# Reading a minibinder's interface with a Lachnellula cupin, mutation by mutation

The surface this binder covers is mostly loops, rich in histidine, proline and asparagine, together with parts of several strands and a short stretch of helix. It belongs to a cupin type-1 domain-containing protein from Lachnellula, and the sequence shown may be just one domain of it.

Target: MAVQPEIYYLQQTRFVPNNRLPVLIYRNVLPQPHTEISAQEMLGKNHWTNKGTWGAVPRHHFHPNTHECYGVLQGHSTLLIGRGPLDNDEERSVCSVSTELKPGDVIILPAGVADCSIDNDADYSYTGLYPEVSNCSLS

Starting binder: MSKKLERLKKFIEKYPDEIKPNSLLILEDAVKFLEEEGEESGVVFEFDEDYSDEELLEMFNQLDEHEQNMVDIFNN

The binder has 76 residues and meets the target with its second helix, its third helix and the long loop between them. All structures and binding outcomes here come from calculation, and none is an experimental measurement.

Mutations are always in the binder. Each mutant is built on and compared with the reference, meaning the best design so far, which at first is the starting binder.

## F47Y + E58L

Loop residue F47 rests against target N65. In helix 3, E58 lies along target V133, S134 and N135, hydrogen bonding to the last two.

The pair is predicted to be neutral, so the reference stays. Y47 keeps the contact with target N65, while L58 only grazes target V133. The lost hydrogen bonds may be worth little because water can readily replace them.

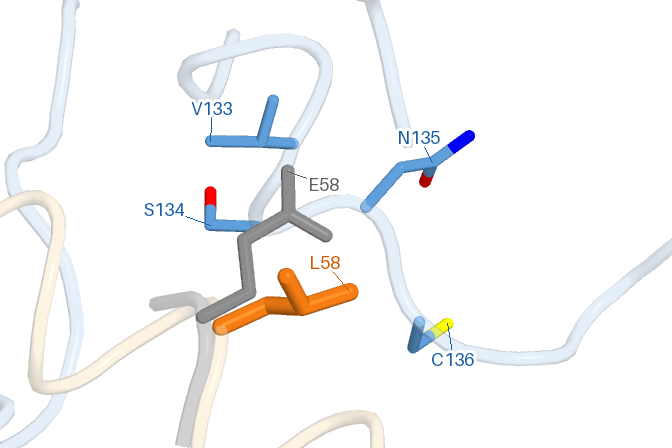
E58L beside target V133, S134, N135 and C136, with the old side chain gray, the new one orange and target residues blue. Throughout, dashed lines are the polar contacts of just the one model drawn; the text counts only contacts that most of the models share.

## E46L + Q62F

E46, in the loop, contacts target H61 and H63 and makes a backbone hydrogen bond with target F62. Q62, in helix 3, only brushes target E132, V133 and S134.

This mutant underperforms badly in silico and is dropped. The calculation cannot place it on the target with confidence, so there are no new contacts to interpret. Leucine may suit the histidines poorly, or phenylalanine may disturb helix 3, but the two effects cannot be separated.

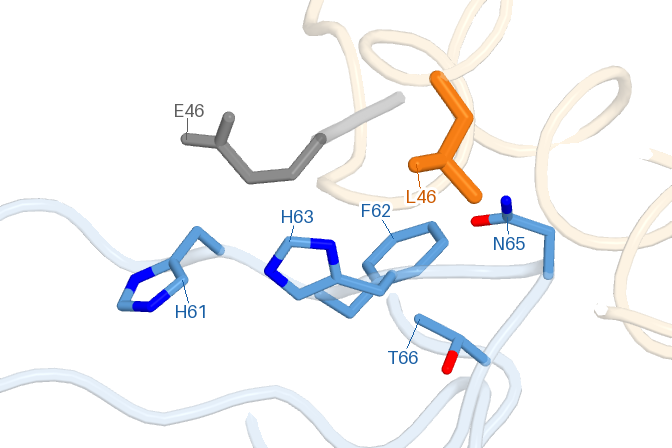
E46L laid onto the earlier design's pose, near target H61, F62, H63, N65 and T66.

## E58K + V71K

E58 again starts with its hydrogen bonds to target S134 and N135. Farther along helix 3, V71 touches target L24.

The calculation shows no real preference, and neither mutation is kept. K58 leans on target V133, and K71 uses its backbone to hydrogen bond with target Y26. Since even a charge reversal is tolerated here, position 58 appears undemanding.

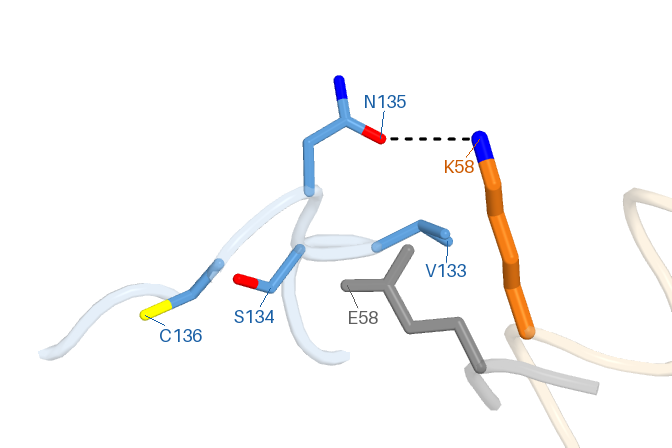
E58K with target V133, S134, N135 and C136.

## F33I + Y51I

The ring of F33, in helix 2, spreads over target Q12, R14, F15, V16 and P17. Loop residue Y51 hardly reaches target N65.

The predicted effect is positive, and this mutant becomes the reference. I33 contacts target F15, and I51 has no lasting partner on the target. Nearby, binder I26 picks up target P17 and binder A30 moves from target F62 to P64, while binder E37 loses its salt bridge to target R14. A smaller residue at 33 may let helix 2 settle differently, although Y51I could contribute just as well.

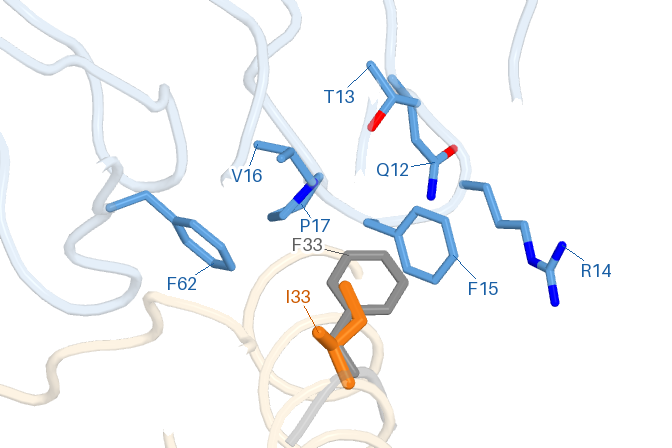
F33I against target residues Q12 through P17 and F62.

## E40K

E40 sits in the loop, at the fringe of target P85 and L86.

Reversing its charge is predicted to be neutral, and the reference keeps glutamate. K40 does reach target L86, but a flexible side chain at the rim probably buries too little surface to matter.

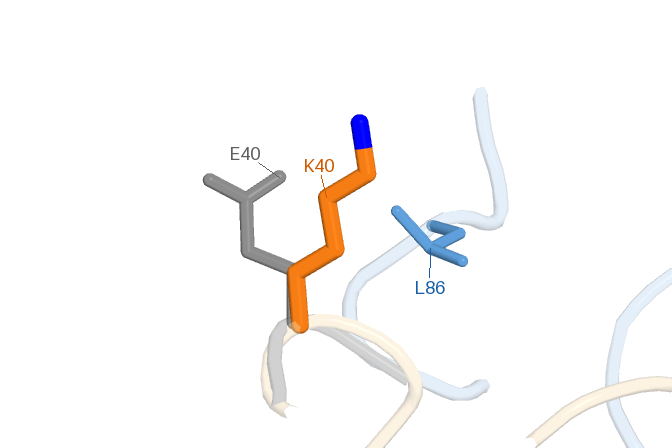
E40K next to target L86.

## M70S

M70, in helix 3, nestles among target W48, H67, I108 and P110.

The mutant performs about as well as the reference in silico and is not adopted. S70 retains only a faint contact with target I108. Giving up so much hydrophobic packing might be expected to hurt, and the contacts do not explain why it doesn't.

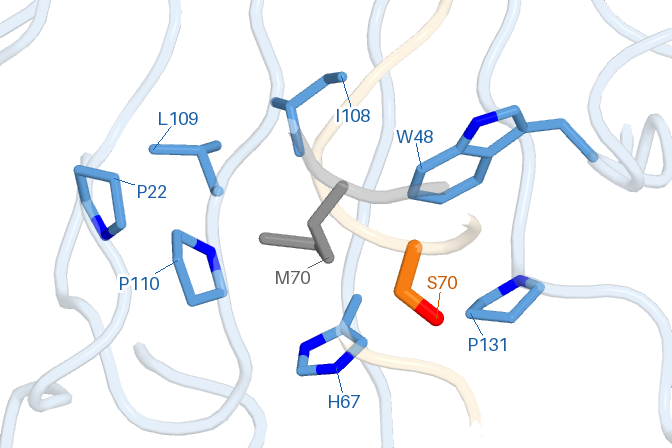
M70S among target residues including W48, H67, I108 and P110.

## A30Y + F74Y

A30, in helix 2, touches target P64. Near the end of helix 3, F74 covers target V3, Y26, V29 and M42.

The combination is disfavored by the calculation and set aside. Y30 still meets target P64, whereas Y74 keeps target V3 and M42, adds A2 and leaves Y26 and V29. Binder E46 also loses hydrogen bonds to target H63 and N65. Tyrosine could be too bulky at 30, or its hydroxyl unwelcome in the greasy patch around 74.

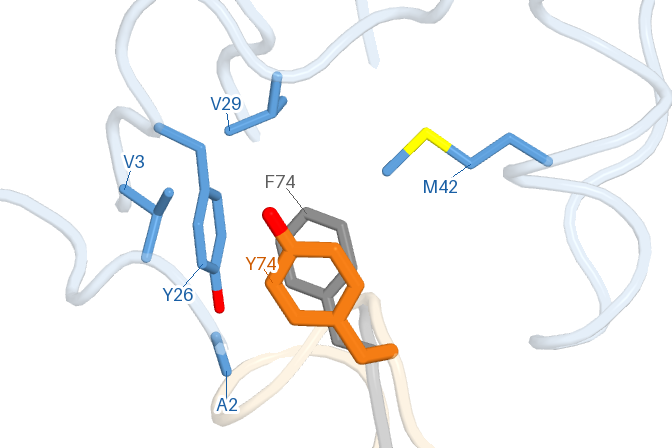
F74Y with target A2, V3, Y26, V29 and M42.

## E65R + V71E

Both positions are in helix 3. E65 has no consistent target contact, and V71 now makes a backbone hydrogen bond to target Y26.

The predicted effect is negligible, leaving the reference unchanged. R65 finds no steady partner either, and E71 only skims target Y26. Position 71 has now tolerated both charges, which suggests that its side chain is largely exposed.

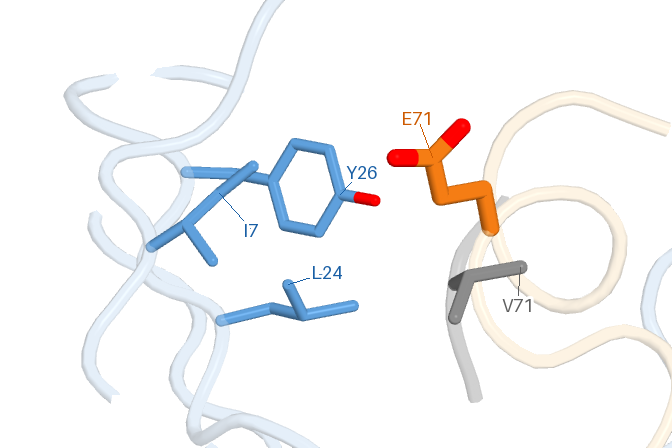
E71, introduced by V71E, near target I7, L24 and Y26.

## S41L + L63T

Loop residue S41 is marginally in touch with target F62, P85 and L86. L63, in helix 3, fits against target N65, T66, H67 and A111, with a backbone hydrogen bond to H67.

Together these mutations are predicted to be deleterious, and they are discarded. L41 gains packing on target F15 and L86. T63 preserves the hydrogen bond but no longer reaches target N65 or A111. Threonine is shorter and less suited to a helix, a plausible cause, though L41 may also unsettle the loop.

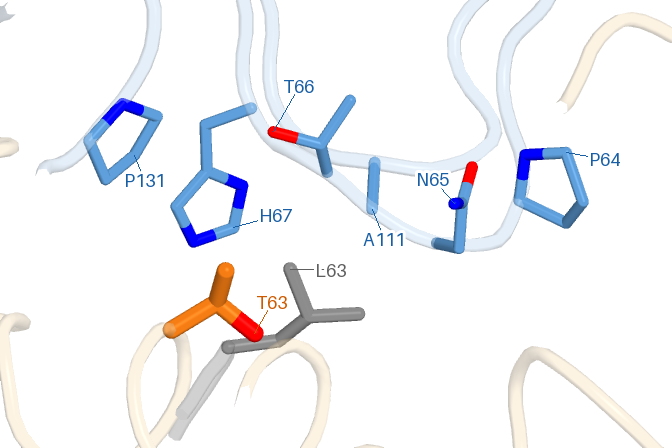
L63T with target P64, N65, T66, H67, A111 and P131.

## E67F

E67, in helix 3, forms a salt bridge with target R20 and touches target L21.

The mutant outperforms the reference by a wide margin in silico and takes its place. F67 gives up the salt bridge but packs into a site lined by target L21, P22, L24, H67, I108 and P110. Binder H66 also gains a backbone hydrogen bond to target W48. The site is mostly nonpolar, so burying a ring there is likely worth much more than an ion pair competing with water. This time the credit belongs to a single mutation.

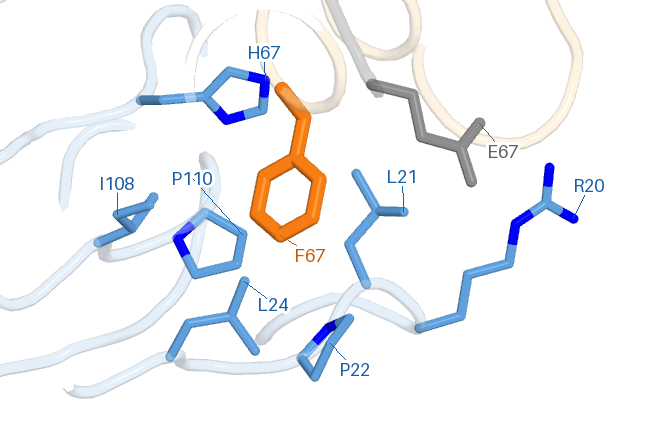
E67F amid target R20, L21, P22, L24, H67, I108 and P110.

## E40D

In the new reference, E40 still makes only glancing contact with target P85 and L86.

Shortening it makes no appreciable predicted difference, so E40 stays. D40 is just as peripheral. Along with the lysine result, this suggests that neither charge nor length matters much here.

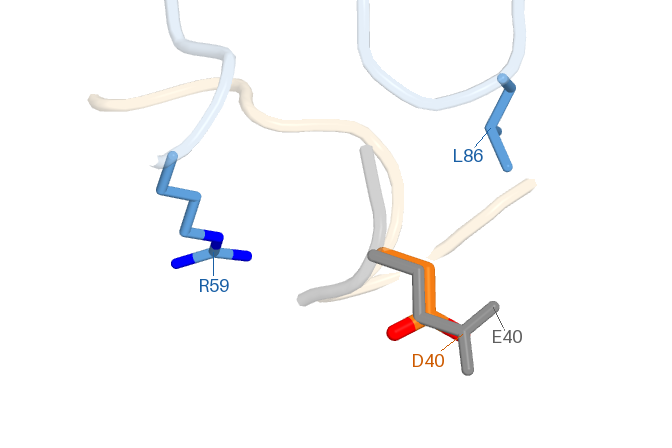
E40D near target R59 and L86.

## F45M

F45 extends from the loop onto target P64 and N65.

The calculation treats the mutant as roughly equivalent, and phenylalanine is retained. M45 covers the same target residues, so a flexible hydrophobic chain seems able to stand in for the ring.

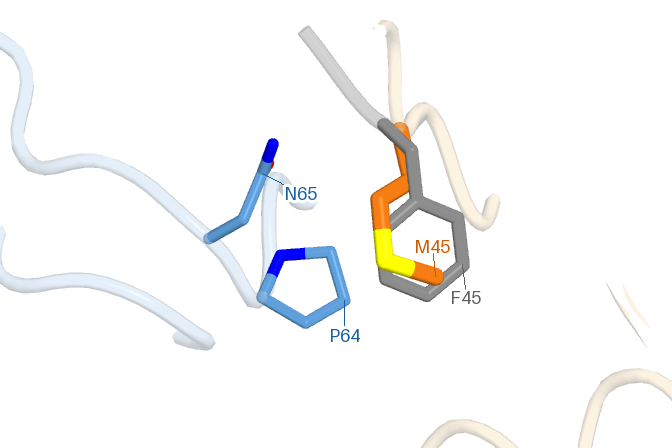
F45M over target P64 and N65.

## N22W

N22, early in helix 2, hydrogen bonds to target N19.

The predicted effect is strongly negative, and the mutation is rejected. W22 keeps a hydrogen bond to target N19 and adds packing on target N19 and R20. Elsewhere, binder I26 loses target N19, binder M59 loses target V133, and binder H66 loses its bond to target W48. A bulky indole against this polar loop may shift the whole binder, so extra local contact need not mean a better fit.

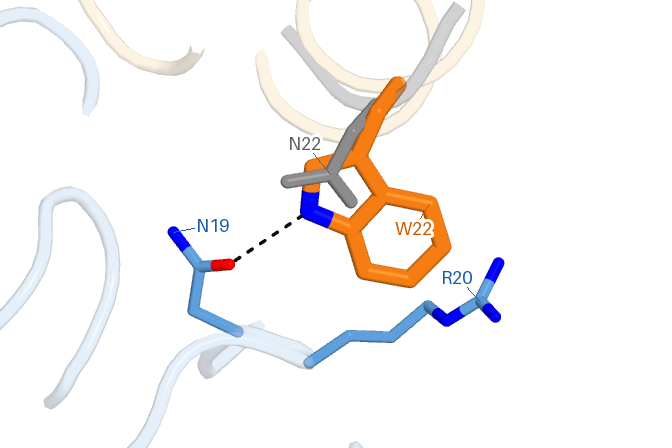
N22W beside target N19 and R20.

## D29T + G42T

D29, in helix 2, hydrogen bonds to target Q12. Loop residue G42 pairs its backbone with that of target F62.

This mutant underperforms in silico and is not carried forward. T29 trades the hydrogen bond for contact with target P17. T42 maintains the backbone pairing and adds packing on target H60, F62 and P85, but binder E37 lets go of target F15 and L86. Either the lost polar bond or a branched residue in place of flexible glycine could be responsible.

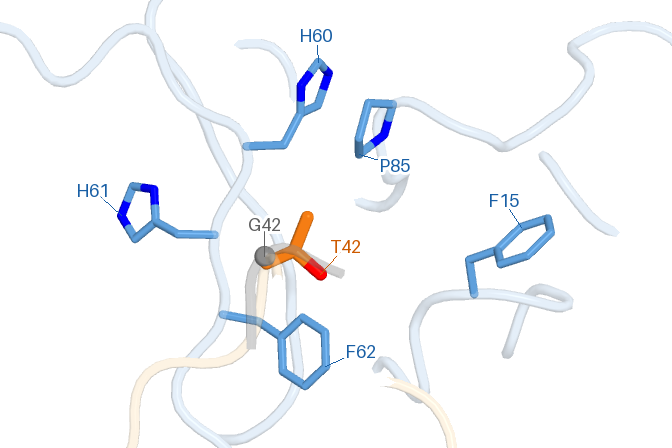
G42T with target F15, H60, H61, F62 and P85.

## E40F + F67L

E40 remains at the edge of target P85 and L86, while F67 fills the site formed by target L21, P22, L24, H67, I108 and P110.

The calculation heavily disfavors the pair, and the reference stands. F40 gains no real contact. L67 holds target L21 and H67 but falls short of the rest of the site. Because other mutations at 40 are neutral, the missing ring at 67 is the likelier cause, though this mutant does not isolate it.

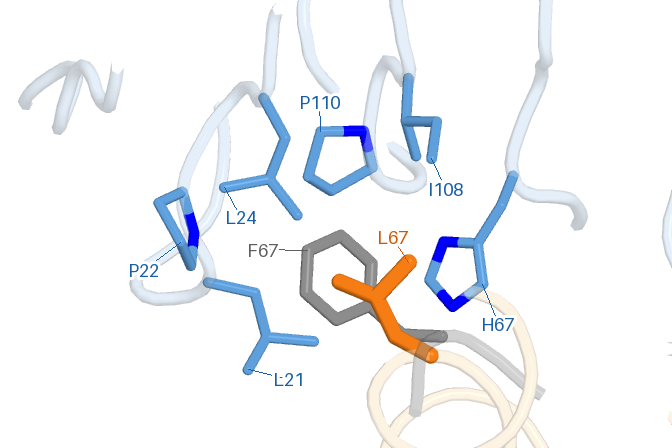
F67L with target L21, P22, L24, H67, I108 and P110.

## M70Y

With F67 in place, M70 sits against target L43, W48, C69 and I108.

Tyrosine here is predicted to be deleterious, so methionine stays. Y70 lies instead against target H47, W48 and P131, hydrogen bonding to W48 and the backbone of target E132. Binder H66 loses its hold on target W48 and P131. Since serine is tolerated in an earlier reference, the trouble is probably a rigid ring displacing its neighbor more than any need for methionine.

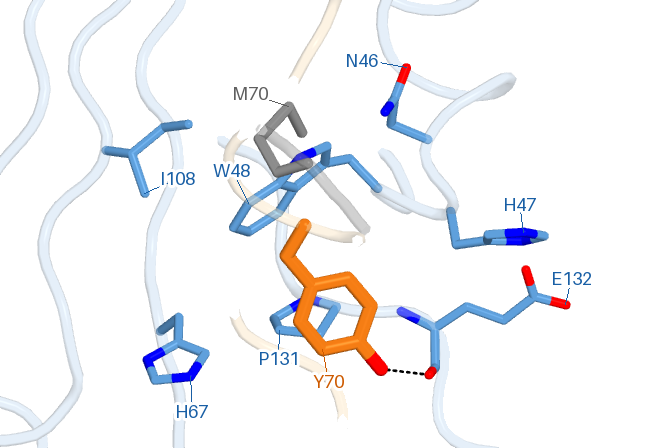
M70Y near target H47, W48, I108, P131 and E132.

## F60V + D64E

In helix 3, F60 contacts target N65, and D64 just grazes target L21.

The pair is predicted to be beneficial and becomes the reference. V60 still touches target N65, and E64 forms a salt bridge with target R20, the partner that E67F gave up. Binder L27 gains target P64, and binder A30 returns to target F62. Glutamate's longer reach, its greater ease in a helix or reduced bulk at 60 could each help, but neither mutation is tested alone.

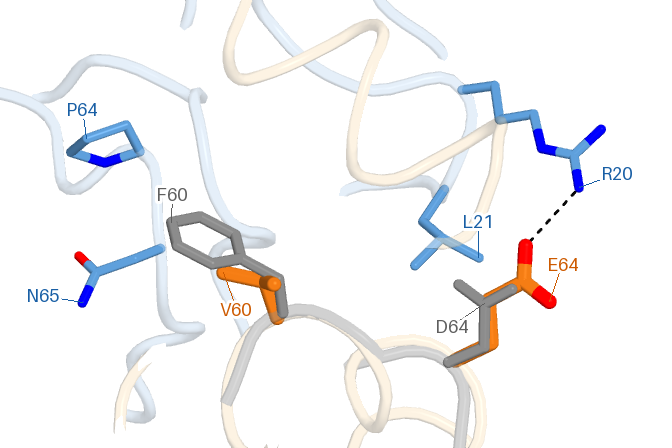
F60V + D64E with target R20, L21, P64 and N65.

## F74V

F74 now lies across target Y26, V29, M42, L43 and V106.

The predicted effect is about neutral, and F74 is kept. V74 contacts only target Y26. The contacts do not account for this tolerance, though a residue so near the chain's end may be too mobile to contribute much.

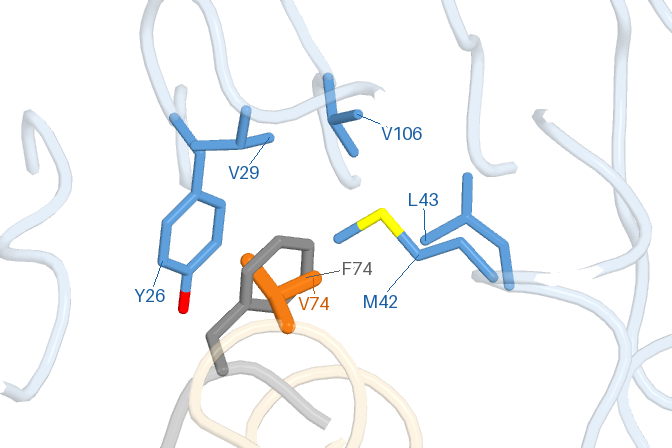
F74V with target Y26, V29, M42, L43 and V106.

## M59Q + L63E

One helical turn apart, M59 packs against target N65, T66 and V133, and L63 against target T66, H67 and A111. L63 also makes its backbone hydrogen bond to target H67.

The mutant is disfavored by the calculation and is not kept. Q59 hydrogen bonds to target N65 but loses its packing, and E63 has no stable target contact. Polar side chains probably cost too much to bury here. Both mutants that replace L63 underperform, although each carries a second mutation.

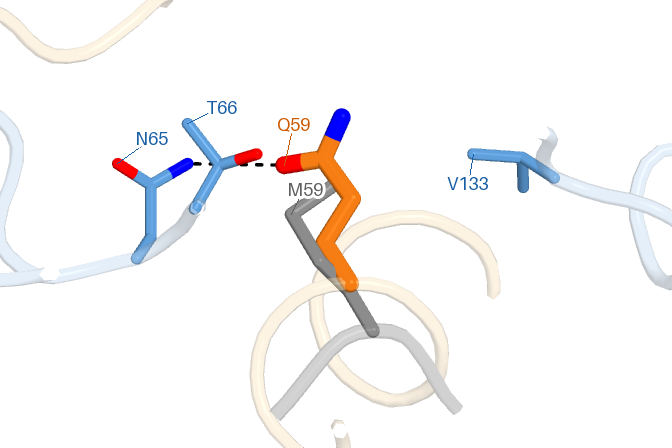
M59Q beside target N65, T66 and V133.

## What the predictions favor on this target

The best design overall carries F33I + Y51I + F60V + D64E + E67F. It far outperforms the starting binder in silico, and its interface is predicted with confidence.

Final binder: MSKKLERLKKFIEKYPDEIKPNSLLILEDAVKILEEEGEESGVVFEFDEDISDEELLEMVNQLEEHFQNMVDIFNN

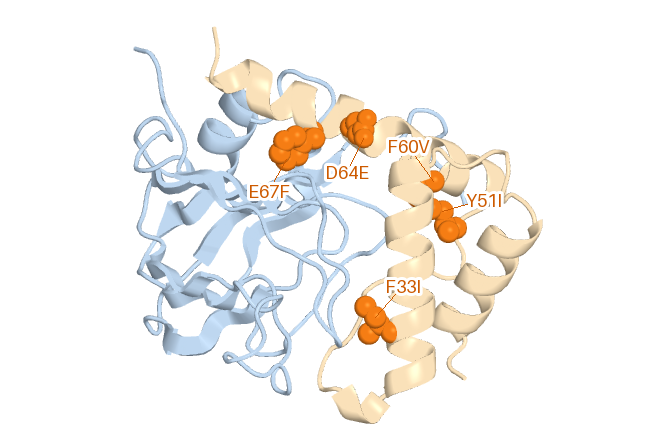
The whole final complex, with the target pale blue, the binder pale orange and side chains that differ from the start shown as orange spheres.

Most clearly, the predictions favor an aromatic ring at binder position 67, filling the site around target L21, P22, L24, H67 and I108. On evidence from paired mutations, they also favor hydrophobic M59 and L63 over target T66 and its neighbors, and a compact V60 alongside an E64 that reaches target R20.

The binder loop pairs its backbone with target H60 and F62 through V44 and E46. Keeping E46 and G42 is the cautious choice, while position 45 accepts either phenylalanine or methionine. In helix 2, the favored design has isoleucine at 33 over target R14 through P17, a small A30, and polar N22 and D29.

Binder positions 40, 47, 58, 65 and 71 tolerate the replacements tried, and 70 and 74 can shrink with little predicted effect. The things to avoid are tryptophan at 22, tyrosine at 70 and, less certainly, a smaller residue at 67 or polar ones at 59 and 63. Added bulk is favored where it fills the nonpolar site at 67, but elsewhere new contacts often bring no predicted gain.